The target was the catalytic subunit of molybdopterin synthase from Pseudomonadota, an enzyme of molybdenum cofactor biosynthesis.

Target sequence: MIRIQEQDFDIAAELQKLRGSQSSIGAIANFVGIMRDSNNGKDVSVMTLEHYPKMAEQILEGLEQQALQRWNLIDTVIIHRVGKLTPGDNIVLIAVASKHRHDAFAACEFLIDQLKTAGPFWKQERADGDTRWVEERDSDKLASKRWQRETEETSD

Its site joined a helical face, from Met55 to Arg70, to loops bearing Tyr52, Lys54 and Gly119 to Phe121, and to strands bearing Glu50 and Trp122.

The binder was a 66-residue minibinder that met this surface with two helices.

Starting sequence: NNLTEEEREALEREYRFLDFFLRQATAFLRLLKTNPNAEKNAGRIKISYEVIEEITGEMREVAAKL

All structures were computed, so every effect on binding is a prediction and not a measurement. Each variant was built on the baseline, the best design up to that point. Substitutions always refer to the binder.

The first variant combined Asn37Ile and Glu58Asp. Binder Asn37, in a loop, lay against target Gln69, and binder Glu58, in helix 2, hydrogen-bonded to target Tyr52. Versus the baseline, the pair was predicted to bind about equally well and was not kept. Both new residues preserved those contacts, while a salt bridge from binder Glu54 to target Lys54 disappeared at no apparent cost.

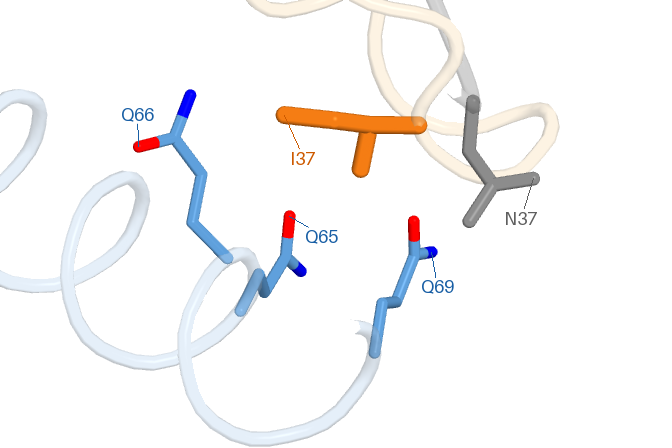
Asn37Ile near target Gln66 and Gln69, with the old side chain gray, the new one orange and target residues blue. Throughout, dashed lines are the polar contacts of just the one model drawn; some don't hold up in repeat predictions, and the text doesn't count them.

Ala25Trp came with Glu58Leu, replacing a helix 1 alanine that touched target Met55 and the glutamate bonded to target Tyr52. With these substitutions, the binder's predicted hold loosened greatly. No reliable pose emerged. Tryptophan may have been too bulky, but its effect was not isolated.

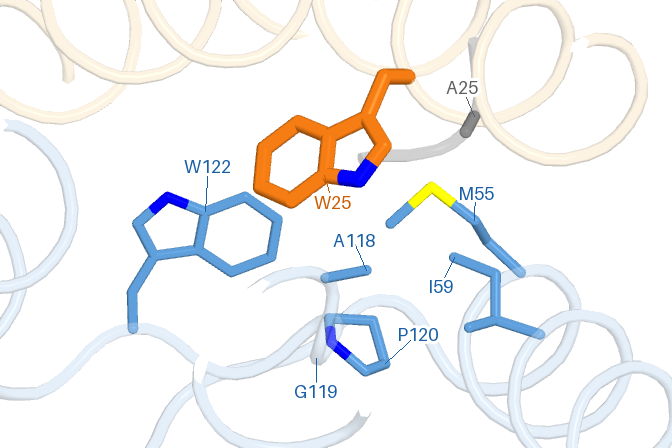
Ala25Trp near target Met55, Ile59 and Pro120.

Phe20Leu and Gln24Arg both altered helix 1. The phenylalanine rested on target Phe121 and Trp122, while the glutamine touched target Ala118 and hydrogen-bonded to the Gly119 backbone. Per the model, the pair probably impaired recognition severely. The binder could not be placed with confidence, and either lost aromatic packing or a lost hydrogen bond might have contributed.

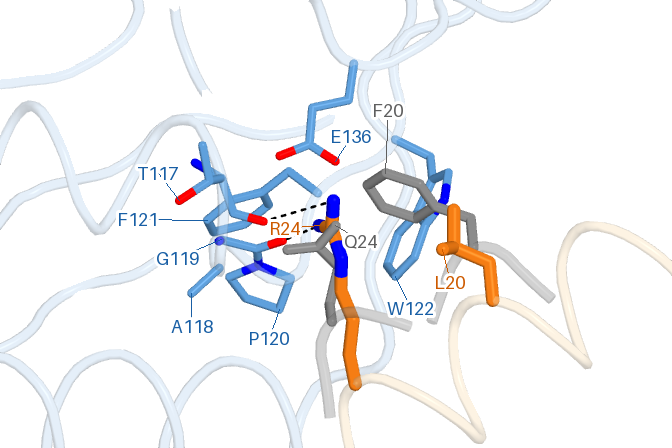
Phe20Leu and Gln24Arg near target Gly119, Phe121 and Trp122.

Phe20Tyr added a hydroxyl to the ring lying against target Phe121 and Trp122. The modeled complex suggested essentially no change in binding, and the baseline stood. Tyrosine kept both contacts and hydrogen-bonded to the target Phe121 backbone, so the ring seemed to matter more than the added bond.

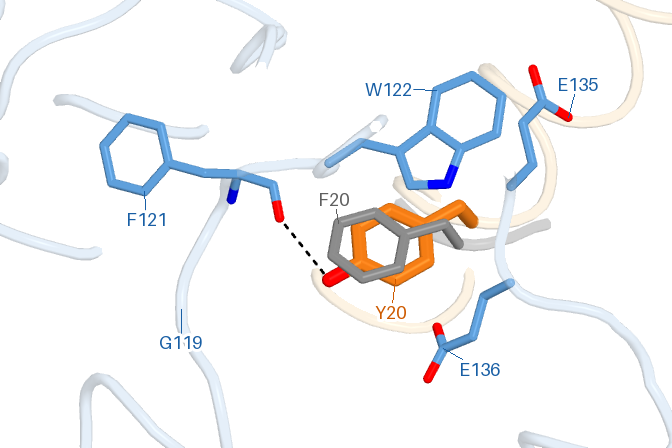
Phe20Tyr beside target Phe121 and Trp122.

Glu54Arg reversed the charge of a helix 2 residue that hydrogen-bonded to target Tyr52 and paired with target Lys54. What it did, basically, was reduce predicted binding. The pose was uncertain, though repulsion between arginine and that lysine was a plausible cause.

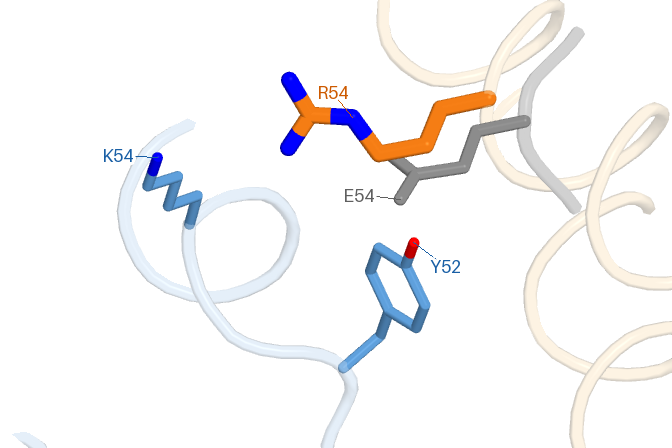
Glu54Arg beside target Tyr52 and Lys54.

Phe20Asn put a small amide in place of the ring contacting target Phe121 and Trp122. Versus the baseline, it was predicted to bind far worse. There was no dependable pose, but a short polar side chain presumably could not cover this aromatic patch.

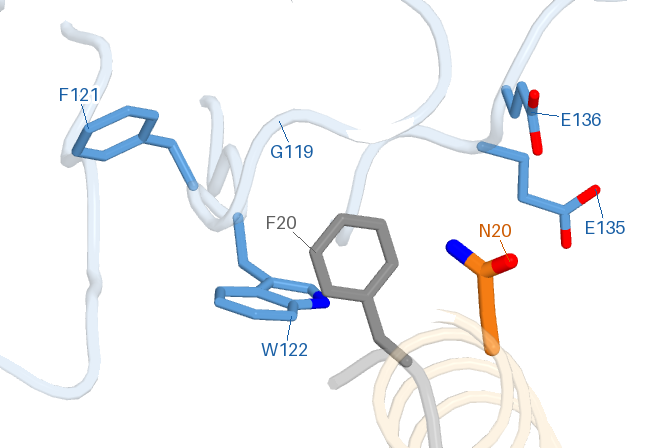
Phe20Asn near target Gly119, Phe121 and Trp122.

Phe17Lys replaced a helix 1 ring that lay against target Glu50 and Trp122. With it, the computed hold tightened greatly, and this variant became the baseline. Lysine kept both contacts and formed a salt bridge with target Glu50. It probably suited this mixed surface because its hydrocarbon stem could lie along the tryptophan while its charged tip met the carboxylate. The pose also shifted, bringing binder Phe20 onto target Pro120 and binder Val51 onto target Tyr52.

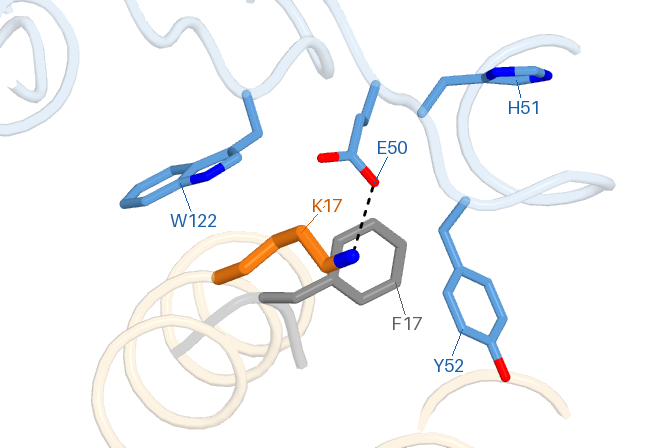
Phe17Lys beside target Glu50 and Trp122.

Phe21Met exchanged a helix 1 ring surrounded by target Glu50, His51, Tyr52, Met55 and Trp122. Per the model, it probably weakened recognition sharply. Methionine reached only target His51 and Met55, suggesting that this baseline relied on the broad ring to span the site.

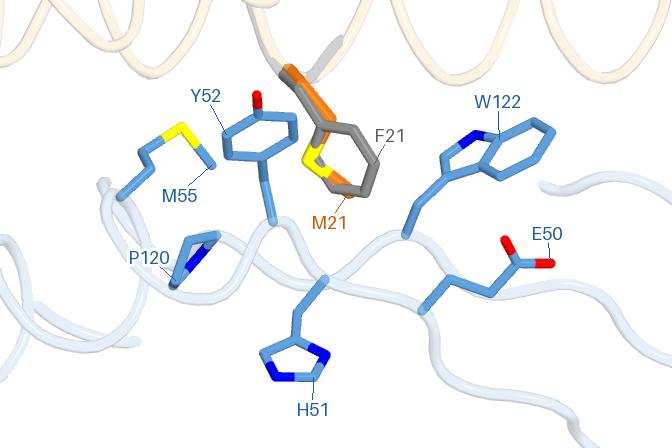
Phe21Met among target His51, Tyr52, Met55 and Trp122.

Val51Phe enlarged a helix 2 residue touching target Tyr52, Lys54 and Met55. The modeled complex suggested tighter binding, and the substitution joined Lys17 in the baseline. The ring kept those neighbors and reached target Gln58, probably filling space that valine had left open. Binder Gln24 also gained a hydrogen bond to the target Thr117 backbone.

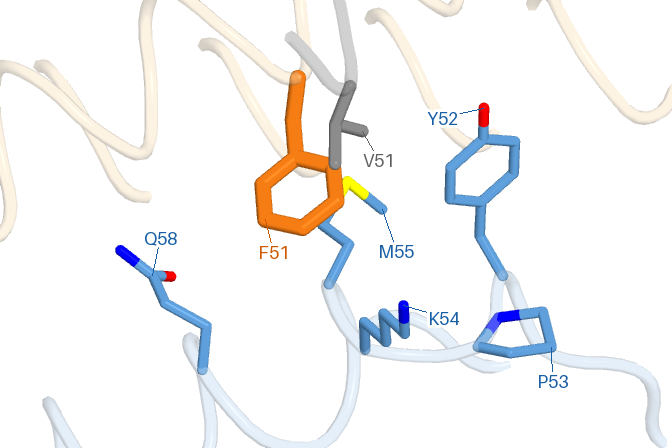
Val51Phe among target Tyr52, Lys54, Met55 and Gln58.

Phe21Met was then made on this baseline, where the ring still contacted target Glu50, His51, Tyr52, Met55 and Trp122. Basically, it left predicted binding as it was, and it was not kept. Methionine now touched target Tyr52, Met55 and Pro120. Binder Phe51 perhaps supplied enough nearby packing to make the ring dispensable, an example of how a substitution's effect can depend on its background.

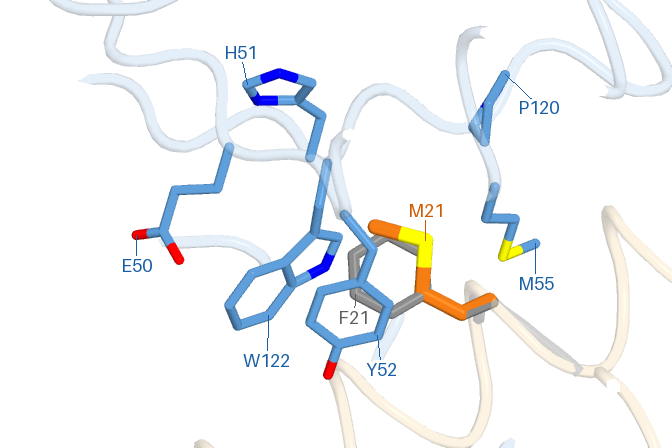
Phe21Met near target Tyr52, Met55 and Pro120, with the old binder laid onto the new pose.

Phe21Tyr and Glu58Val changed that same ring and the glutamate hydrogen-bonded to target Tyr52. Versus the baseline, the variant was expected to bind about equally well and was set aside. Tyrosine retained most of the ring's contacts, whereas valine made no lasting contact, suggesting that the glutamate's bond was not essential.

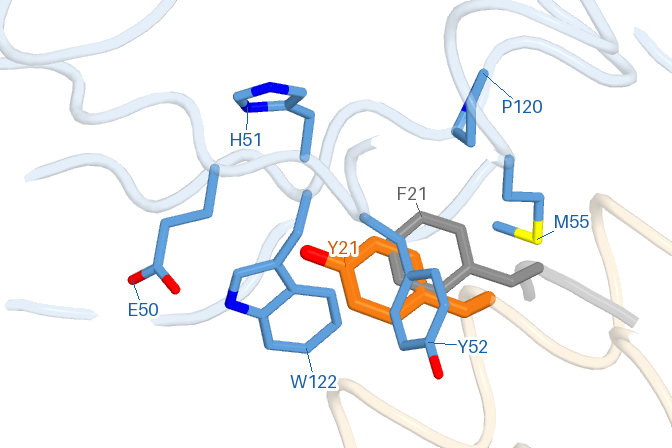
Phe21Tyr among target His51, Tyr52, Met55 and Trp122.

Phe20Leu, on its own, replaced the ring spanning target Pro120, Phe121 and Trp122. With leucine, the predicted hold loosened. It touched only target Trp122, and binder Gln24 traded its backbone bond at target Thr117 for one at Phe121. A flat aromatic face apparently covered this patch better than a branched or small polar side chain.

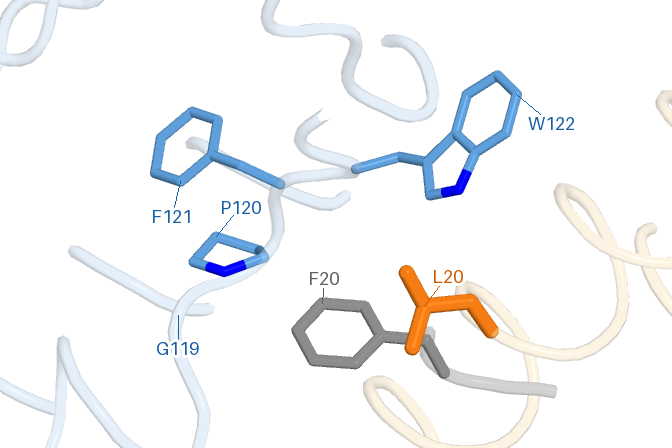
Phe20Leu beside target Pro120, Phe121 and Trp122.

Phe28Ile changed a helix 1 residue lying across target Ile59, Gly62 and Leu63. Per the model, it probably impaired recognition greatly. Isoleucine reached only target Ile59. Glycine leaves a hollow on a helix surface, and the shorter side chain likely could not extend into it.

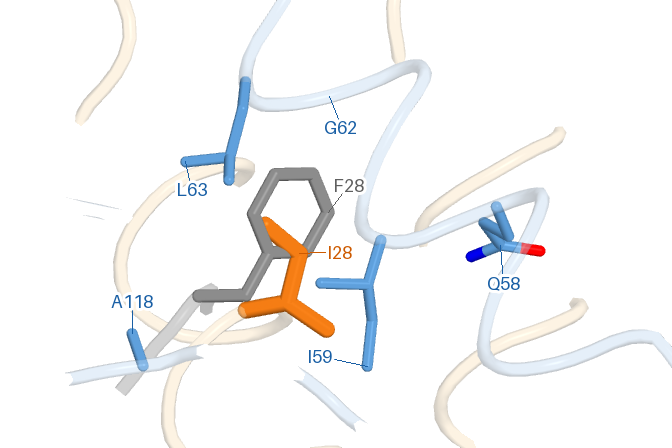
Phe28Ile facing target Ile59, Gly62 and Leu63.

Glu5Pro was paired with Ser48Met. The glutamate, early in helix 1, had no stable target contact, and the serine, in helix 2, hydrogen-bonded to target Gln58. The modeled complex suggested tighter binding, and both entered the baseline. Methionine settled against target Met55 and Ile59, while binder Arg44 gained a hydrogen bond to target Gln58. The added nonpolar packing offered a likely explanation, although proline, which also lacked a stable contact, might have helped by stiffening the start of the helix.

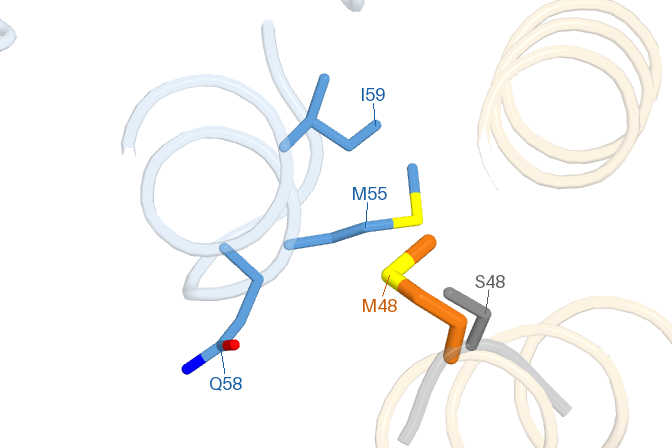
Ser48Met beside target Met55, Gln58 and Ile59.

Ile55Met altered a helix 2 residue in contact with target Tyr52 and Met55. What it did, basically, was leave computed binding unchanged, so isoleucine stayed. The new side chain touched only the target's Met55, and small gains and losses elsewhere may have balanced out.

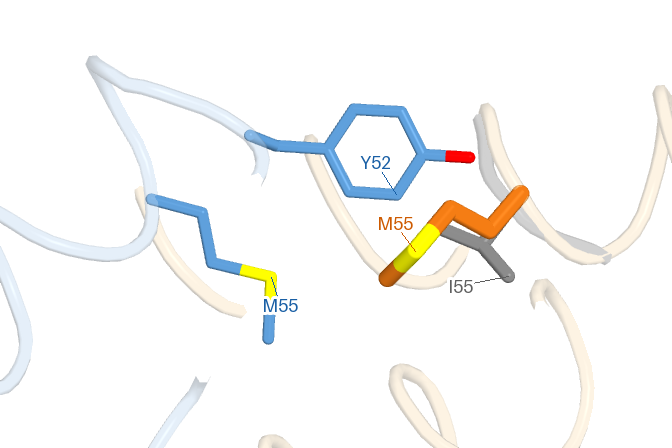
Ile55Met near target Tyr52 and Met55, with the old binder laid onto the new pose.

Phe21Tyr was made alone, at the ring bordered by target Glu50, His51, Tyr52, Met55 and Trp122. Versus the baseline, it was predicted to bind about as well and was not adopted. Tyrosine hydrogen-bonded to the target His51 backbone, but contacts with target Glu50 were lost, including a salt bridge from binder Arg13, possibly offsetting the gain.

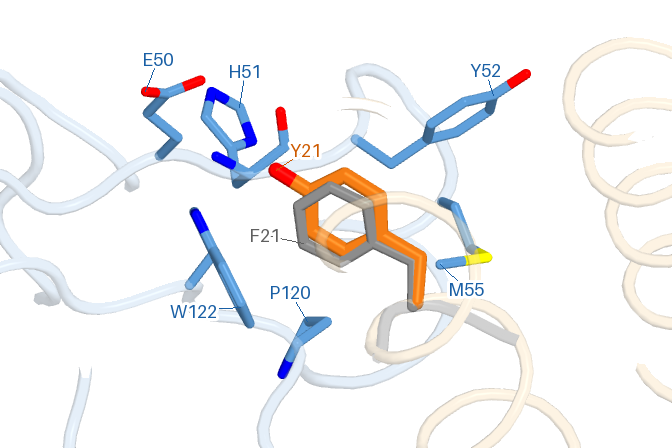
Phe21Tyr near target Glu50, His51 and Trp122, with the old binder laid onto the new pose.

The best design overall carried Glu5Pro, Phe17Lys, Ser48Met and Val51Phe, and was predicted to bind far better than the start, with a confidently modeled interface.

Final sequence: NNLTPEEREALEREYRKLDFFLRQATAFLRLLKTNPNAEKNAGRIKIMYEFIEEITGEMREVAAKL

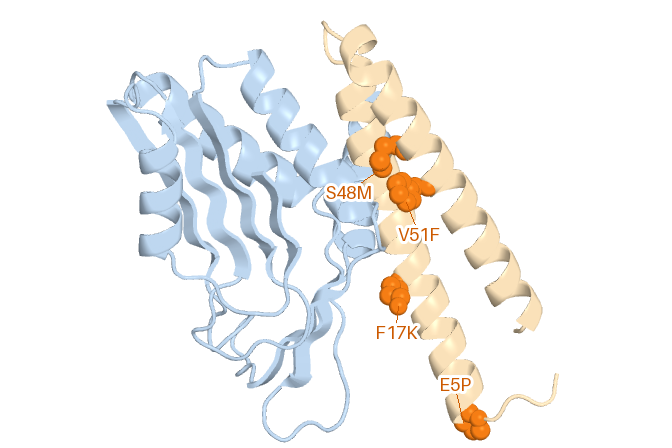
The final complex, with the target pale blue, the binder pale orange and side chains that differ from the start as orange spheres.

For this target, the predictions favored an aromatic core with a matched charge beside it. On helix 1, that meant lysine at 17 for target Glu50, phenylalanine or tyrosine at 20 and 21 for the surface around target Trp122, and phenylalanine at 28 over target Gly62. Methionine at 21 was tolerated only once binder Phe51 was present. On helix 2, they favored large nonpolar side chains around target Met55: phenylalanine at 51 and, tested only alongside Pro5, methionine at 48. Binder positions 37, 55 and 58 appeared more forgiving.

The predictions argued against removing the rings at binder positions 20 and 28 or placing arginine at 54, near target Lys54. On the weaker evidence of paired substitutions, they also favored keeping position 25 small and retaining glutamine at 24 to hydrogen-bond with the target backbone.